Biochemist: The target is a BON domain-containing protein from Hyphomicrobiales: MAWWIPGSRDVINGIAVTPPEQDAPILVEEAVRLALEKDPLVDAAQVRVGVRRRVVRLTGWTKTEAIRAAAEADAWFVFSVDDVINEIEVGS
The starting nanobody is: QVQLQESGGGLVQAGGSLRLSCAASGNITSSDPMGWYRQAPGKEREFVAGITEDYKRYADSVKGRFTISRDNAKNTVYLQMNSLKPEDTAVYYCAAVDGEDRRRYWGQGTQVTVSS

Computed backbone of the complex, before any changes:
């Protein structure tokens, strides 16, 4: 992930490298993290994102069920996500 | 078992407006996320706007110009597109997530072409 970001532009000497299938989850994870960071309802620091094969697992904590549902929707809105397993706990 | 039907695409000059509609059938409820995506030739499909029961989300490139809304009685979502630019040219796809079977469903797409 740092490979494509400022400071990592030398990643493959300009040779395009198609990520292996196991690297695809890293790209999905970054997209989901960005979606969560852009959502003003969600404190992204309280939510953890795991990805395997285009399945997103969300863990951590949110204050309300509405925020938990918002985090799940943010993950679903990422095009390359096929399923979301929402294991976020809700505080009360 | 969820079917989505888009309409409202077409050709418009830059600066113009279009309104897309997406009617959902099947077991989609007001709590199920729905949204719009687009795909320009040679590019990956990208998120444009999404709506849940209480909240709307937009891609940065369309924020302030596009508005998503939902009519729960008709199970229909709309995308009002204002101040259109040539770079908005794409096939626009409606999508909905059915919470019961945890699957995203896609419409067939509607072409939007913005000429300069």
């Amino acid at each position: 992930m740092a490979w494509w970001i400022p400071g990592s532009r030398d990643v493959i000497n300009g040779i395009a490298v198609t990520p292996p299938e196991q690297d695809a989850p890293i790209l999905v994870e970054e997209a989901v993290r960005l979606a969560l960071e852009k959502d003003p309802l969600v404190d992204a620091a309280q939510v953890r994102v795991g990805v395997r094969r285009r399945v997103v697992r969300l863990t951590g904590w949110t204050k309300t069920e509405a925020i938990r549902a918002a985090a799940e929707a943010d993950a679903w809105f990422v095009f390359s996500v096929d399923d979301v397993i929402n294991e976020i706990e809700v505080g009360s | 078992q969820v079917q989505l039907q888009e309409s409202g695409g077409g050709l418009v000059q830059a600066g113009g407006s279009l309104r897309l509609s997406c009617a959902a059938s099947g077991n989609i409820t007001s709590s199920d996320p729905m949204g719009w995506y687009r795909q320009a030739p040679g590019k990956e499909r990208e998120f444009v706007a999404g709506i849940t029961e209480d909240y709307k989300r937009y891609a940065d490139s369309v924020k302030g110009r596009f508005t998503i809304s939902r009519d729960n009685a008709k199970n229909t979502v709309y995308l009002q597109m204002n101040s259109l630019k040539p770079e908005d040219t794409a096939v626009y796809y409606c999508a909905a997530v059915d919470g019961e079977d945890r699957r995203r469903y896609w419409g067939q797409g509607t072409q939007v072409t913005v000429s300069s």
Where do they meet?

Structural biologist: The target offers a hydrophobic patch, Ala73, Trp76 and Phe77 on a helix and Phe79 in the following loop, bordered by Asp39, Glu72, Asp74 and Asp83. Numbering is sequential along each chain, without an antibody scheme. Every structure and outcome here is computed; no affinity is measured.

Biochemist: What does the binder's glycine 99 to methionine do, in CDR3?

Structural biologist: Gly99 has no lasting contact. With methionine, predicted affinity increases, and this becomes the incumbent. Met99 rests against target Glu72, probably adding buried surface.

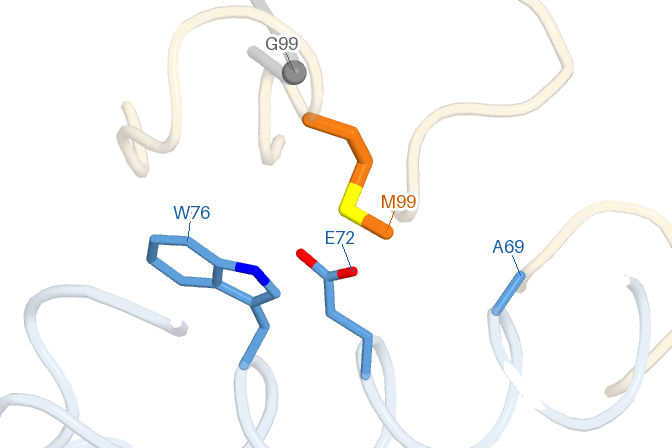
Glycine 99 to methionine near target Ala69, Glu72 and Trp76, with the old side chain gray, the new orange and the target's residues blue. These views use one predicted model apiece and draw its polar contacts as dashes; a bond that most other predictions lack is treated as absent in the text.

Biochemist: And arginine 104 to isoleucine, also in CDR3?

Structural biologist: Arg104 lies against target Trp76 and hydrogen-bonds to the backbone of Trp76, Val78, Phe79 and Val81. The variant is far less likely to bind, by the model, and has no reliable placement. Isoleucine's side chain cannot donate hydrogen bonds, a likely cause.

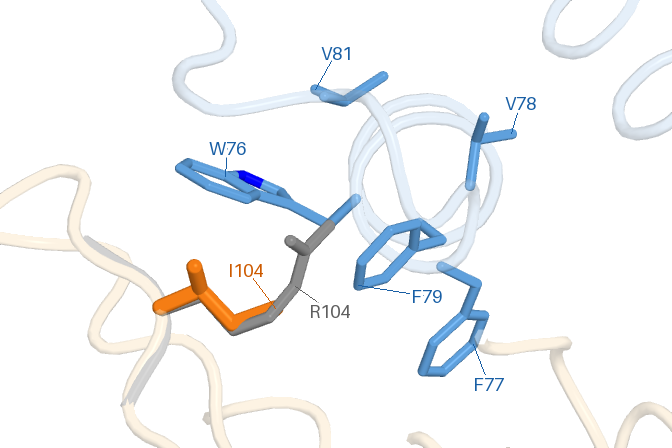
Arginine 104 to isoleucine, with target Trp76, Val78, Phe79 and Val81.

Biochemist: What about isoleucine 51 to leucine and arginine 57 to leucine in CDR2, with valine 97 to threonine in CDR3?

Structural biologist: Ile51 grazes target Phe77, Arg57 forms salt bridges with Asp39 and Asp74, and Val97 meets Trp76. Predicted affinity is much lower, with no dependable complex. Losing the salt bridges is a plausible reason, but no replacement is isolated.

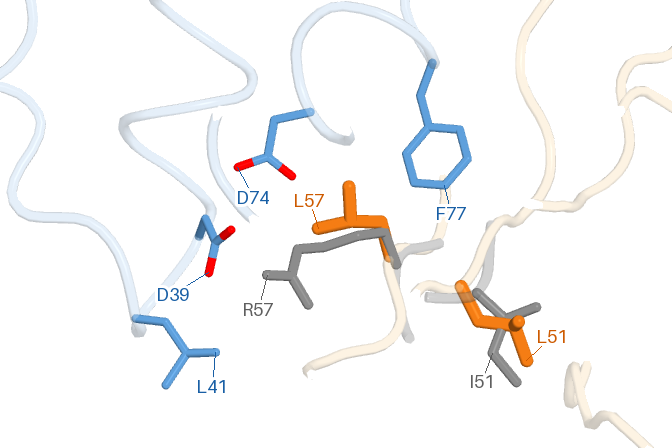
Arginine 57 to leucine and isoleucine 51 to leucine, with target Asp39, Asp74 and Phe77.

Biochemist: Arginine 102 to leucine, in CDR3?

Structural biologist: Arg102 pairs with Asp83 on a target strand. The calculation strongly disfavors leucine and finds no convincing arrangement. This acidic edge apparently wants a positive partner.

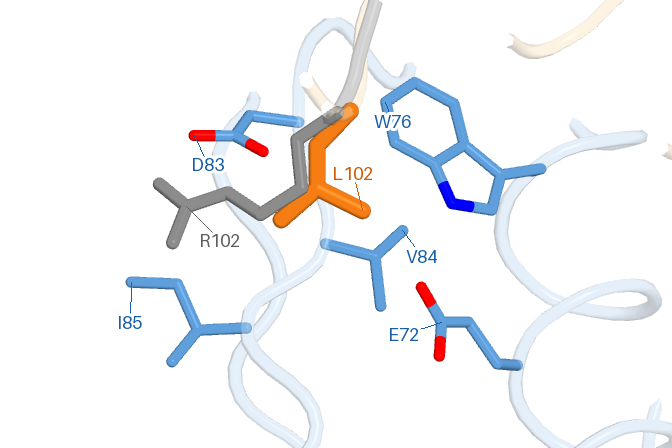
Arginine 102 to leucine, with target Glu72, Trp76 and Asp83.

Biochemist: How does valine 97 to proline fare?

Structural biologist: Val97 sits against target Trp76. Predicted affinity decreases. Proline keeps that contact, while binder Arg57 shifts from target Asp39 toward Ala35. Perhaps proline strains the base of CDR3.

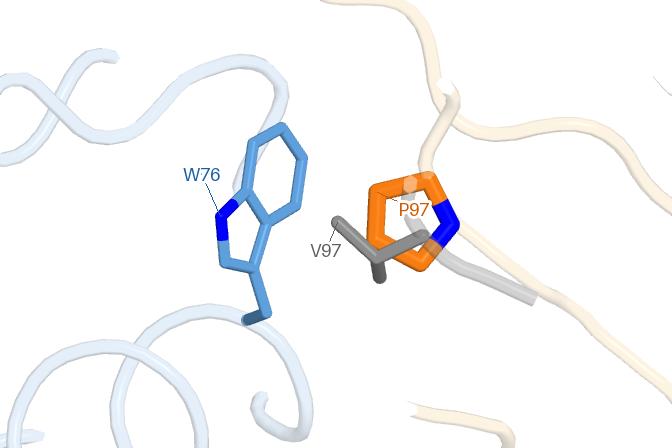
Valine 97 to proline, beside target Trp76.

Biochemist: Tyrosine 55 to phenylalanine, in CDR2?

Structural biologist: Tyr55 leans on target Leu41. Predicted affinity is about the same, so the incumbent stays. Phenylalanine meets target Ala70 instead, suggesting that the hydroxyl is dispensable here.

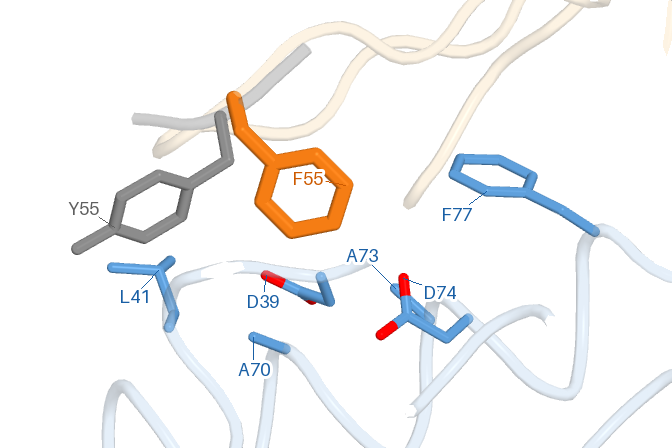
Tyrosine 55 to phenylalanine, with target Asp39, Leu41 and Ala70.

Biochemist: In CDR1, what comes of proline 33 to lysine?

Structural biologist: Pro33 nestles against target Ala73 and Phe77. Predicted affinity decreases sharply, and the model cannot place the binder with confidence. Burying a charge against that nonpolar surface is probably costly.

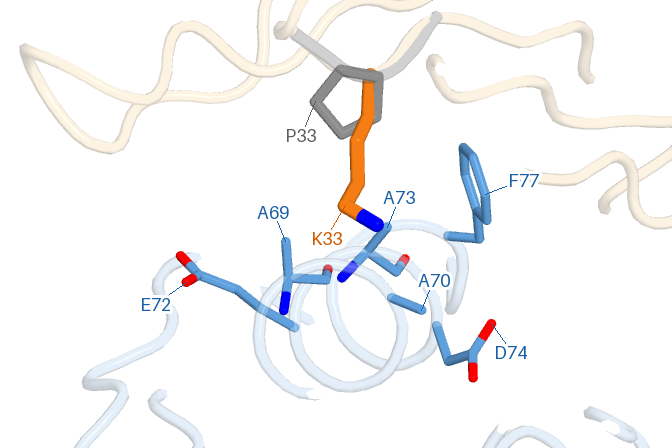
Proline 33 to lysine, with target Ala73, Asp74 and Phe77.

Biochemist: And proline 33 to isoleucine?

Structural biologist: This replaces the same contact with target Ala73 and Phe77. The variant is more likely to bind, by the model, and becomes the incumbent. Ile33 keeps both partners and reaches Trp76, plausibly extending the hydrophobic fit. Binder Tyr55 also gains a hydrogen bond to target Asp39, though Met99 leaves target Glu72.

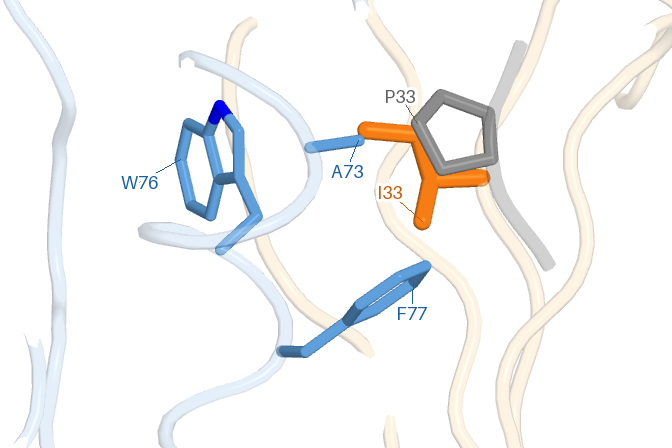
Proline 33 to isoleucine, with target Ala73, Trp76 and Phe77.

Biochemist: What about arginine 104 to leucine?

Structural biologist: Arg104 now bonds to the target backbone at Trp76, Val78 and Val81, and touches Trp76 and Phe79. Leucine is heavily disfavored by the calculation, leaving the placement uncertain. Hydrophobic bulk seems no substitute for those bonds.

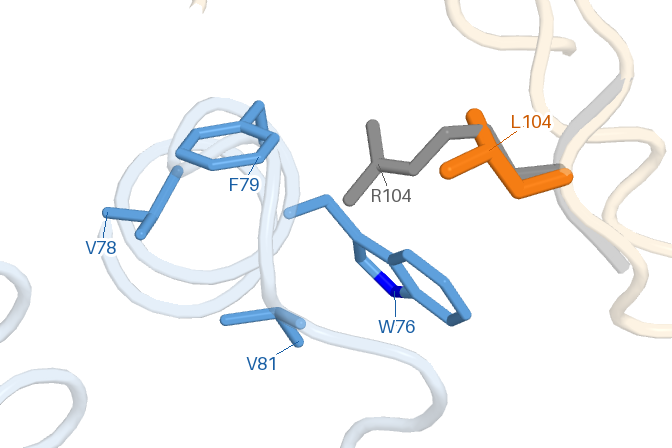
Arginine 104 to leucine, with target Trp76, Val78, Phe79 and Val81.

Biochemist: Tyrosine 55 to histidine?

Structural biologist: In this incumbent, Tyr55 hydrogen-bonds to target Asp39 and Asp74 and also touches Leu41, Ala70, Ala73 and Phe77. Predicted affinity hardly moves, and tyrosine stays. Histidine keeps only Leu41, so the contacts don't explain the tie.

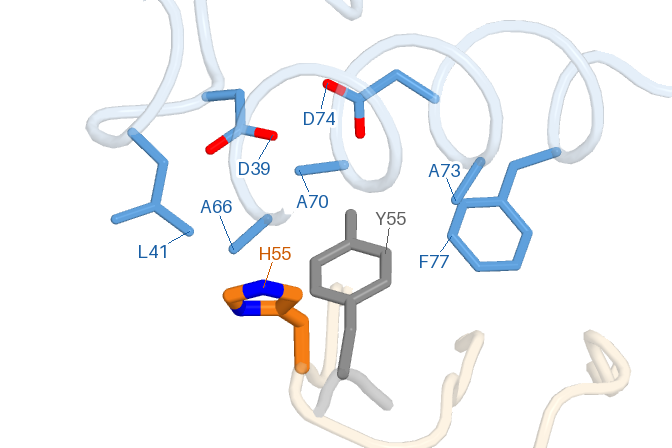
Tyrosine 55 to histidine, with target Asp39, Leu41 and Asp74.

Biochemist: Suppose tyrosine 55 to histidine comes with threonine 52 to isoleucine in CDR2 and aspartate 101 to arginine in CDR3?

Structural biologist: Tyr55 has those same contacts, Thr52 brushes target Ala73 and Phe77, and Asp101 has no steady partner. Predicted affinity is higher, and all three enter the incumbent. Ile52 covers target Ala69 and Ala73, His55 hydrogen-bonds to Asp39, and binder Met99 regains Glu72. Arg101 makes no stable contact, though its charge may suit the acidic target. No single replacement can take the credit.

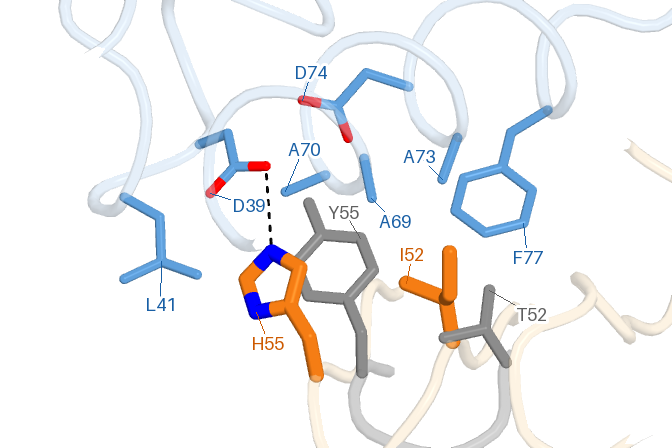
Tyrosine 55 to histidine and threonine 52 to isoleucine, with target Asp39, Ala69 and Ala73.

Biochemist: What happens with histidine 55 to tyrosine in that setting?

Structural biologist: His55 bonds to target Asp39 and touches Leu41 and Ala70. The reversal is less likely to bind, by the model. Tyrosine recovers its broad contacts, but binder Ile52 loses target Ala69 and Ala73. The larger ring may compete with isoleucine, which would explain why histidine helps only now.

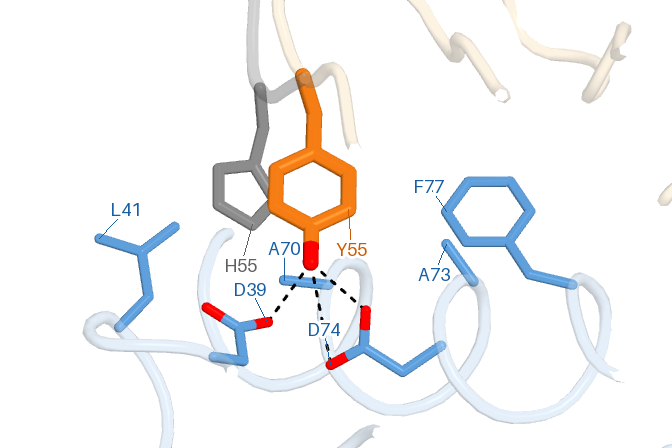
Histidine 55 to tyrosine, with target Asp39, Ala73 and Asp74.

Biochemist: Take glycine 50 to alanine in CDR2, valine 97 to threonine and arginine 104 to glutamate together.

Structural biologist: Gly50 skims target Phe77, Val97 meets Trp76, and Arg104 holds the backbone from Trp76 to Val81. Predicted affinity is far lower, and no trustworthy complex emerges. Glutamate would face carbonyl oxygens with a negative charge, though the other replacements may contribute.

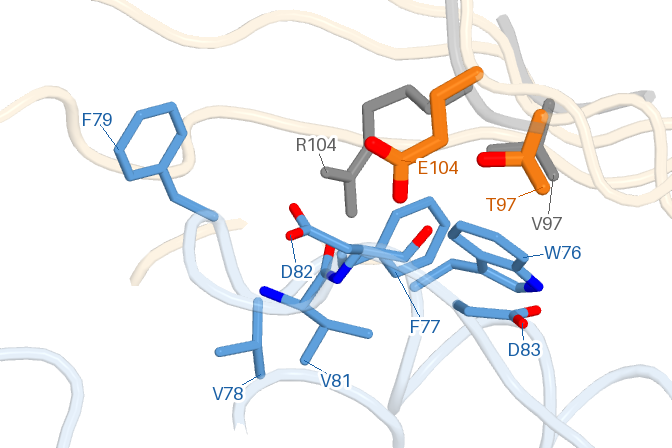
Arginine 104 to glutamate and valine 97 to threonine, with target Trp76, Val78 and Val81.

Biochemist: Glutamate 53 to glycine, in CDR2?

Structural biologist: Glu53 has no persistent target contact. The calculation is essentially indifferent, and glutamate stays. Glycine finds no partner either, so the position seems peripheral.

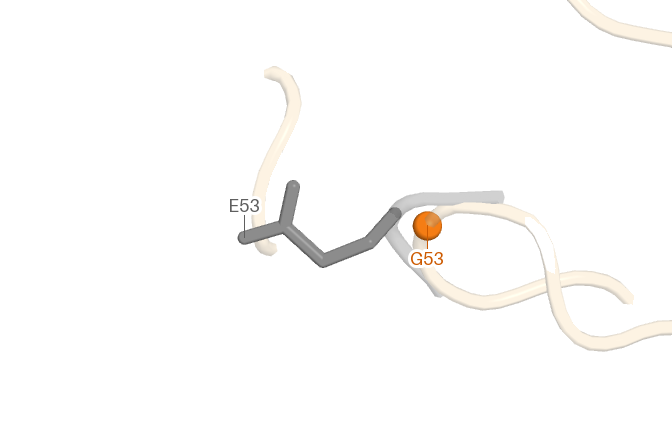
Glutamate 53 to glycine, with no target residue close enough to draw.

Biochemist: And isoleucine 33 to proline?

Structural biologist: Ile33 touches target Ala73, Trp76 and Phe77. Restoring proline is favored by the calculation, giving a new incumbent. Pro33 keeps Ala73 and Phe77, while binder Arg102 picks up Trp76. The preference has flipped, perhaps because Ile52 now shares this surface, though the contacts don't settle it.

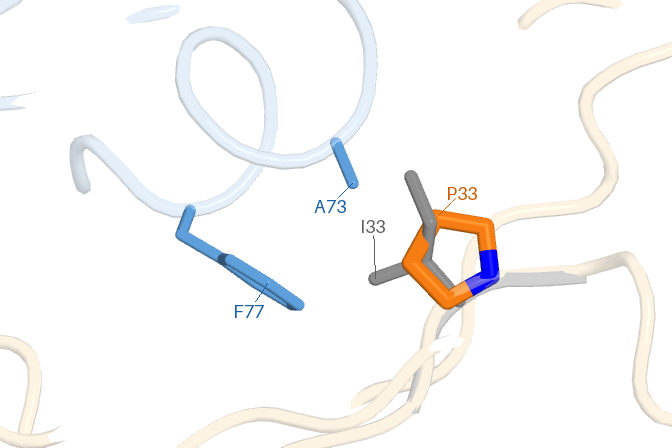
Isoleucine 33 to proline, with target Ala73 and Phe77.

Biochemist: Arginine 103 to histidine, in CDR3?

Structural biologist: Arg103 only grazes target Trp76. Predicted affinity is practically unchanged, so arginine remains. Histidine is equally marginal, suggesting little depends on this side chain.

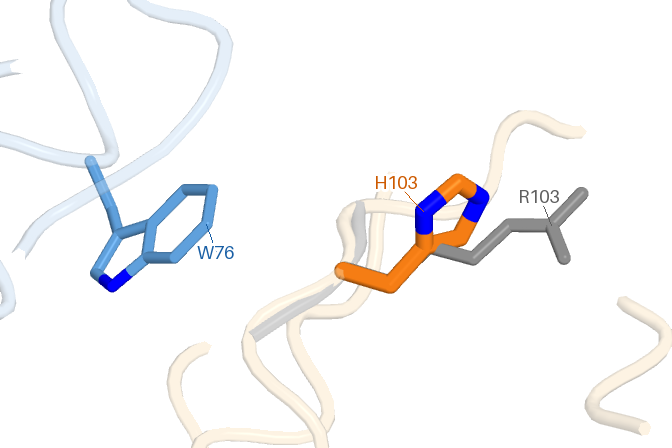
Arginine 103 to histidine, near target Trp76.

Biochemist: What about proline 33 to isoleucine, glycine 50 to arginine and arginine 102 to isoleucine?

Structural biologist: Pro33 meets target Ala73 and Phe77, Gly50 skims Phe77, and Arg102 touches Trp76 and pairs with Asp83. The variant is much less likely to bind, by the model, and docks differently. Ile33 and Arg50 meet target Trp76, Arg50 bonds to the backbone of Val81 and Asp82, and Ile102 moves to Ala69, Glu72 and Ala73. Crowding near Phe77 and the lost salt bridge could both matter.

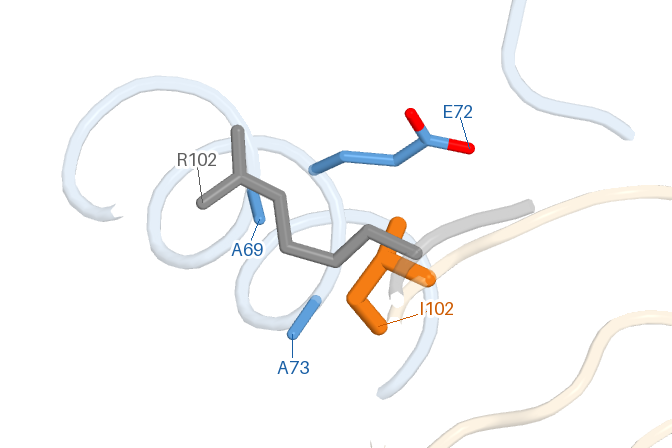
Arginine 102 to isoleucine, with target Ala69, Glu72 and Ala73.

Biochemist: How does arginine 104 to leucine fare in this incumbent?

Structural biologist: Arg104 still lies on target Trp76 and bonds to the backbone of Trp76, Val78 and Val81. Predicted affinity decreases, less steeply than before. Leucine scarcely reaches Trp76 and Val81, and binder Tyr37 loses its bond to the Trp76 backbone. The remaining interface may now cushion the loss.

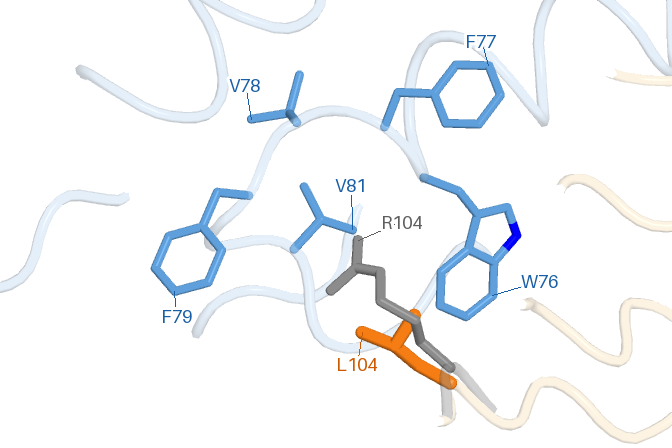
Arginine 104 to leucine, with target Trp76, Val78 and Val81.

Biochemist: Which design is best overall?

Structural biologist: The incumbent with proline 33 restored: QVQLQESGGGLVQAGGSLRLSCAASGNITSSDPMGWYRQAPGKEREFVAGIIEDHKRYADSVKGRFTISRDNAKNTVYLQMNSLKPEDTAVYYCAAVDMERRRRYWGQGTQVTVSS
It differs from the start at Ile52, His55, Met99 and Arg101. Its predicted affinity is much higher, and its interface is modelled with confidence.

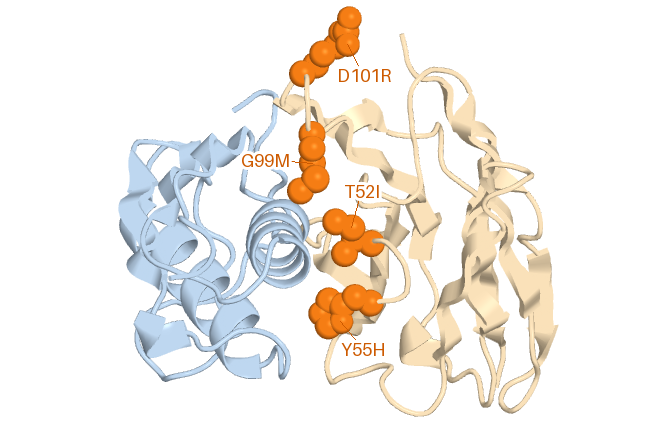
The final complex, target pale blue and binder pale orange, with side chains that differ from the start as orange spheres.

Biochemist: So what does this target want from a binder?

Structural biologist: The predictions favor a hydrophobic center ringed by arginines. Binder Arg104 supplies hydrogen bonds to the target backbone after the helix, Arg102 pairs with Asp83, and Arg57 with Asp39 and Asp74, though position 57 is never changed alone. The binder's framework Tyr37, Arg45, Phe47 and Trp106, all unvaried, cover target Phe77 and Phe79.

On the binder, position 33 wants a nonpolar residue matched to its neighbors, valine suits 97, and methionine suits 99. Ile52, over the target's alanines, does better with histidine than tyrosine at 55. Binder positions 53 and 103 appear tolerant. The predictions argue against lysine at 33, proline at 97, and giving up the arginines at 102 and 104.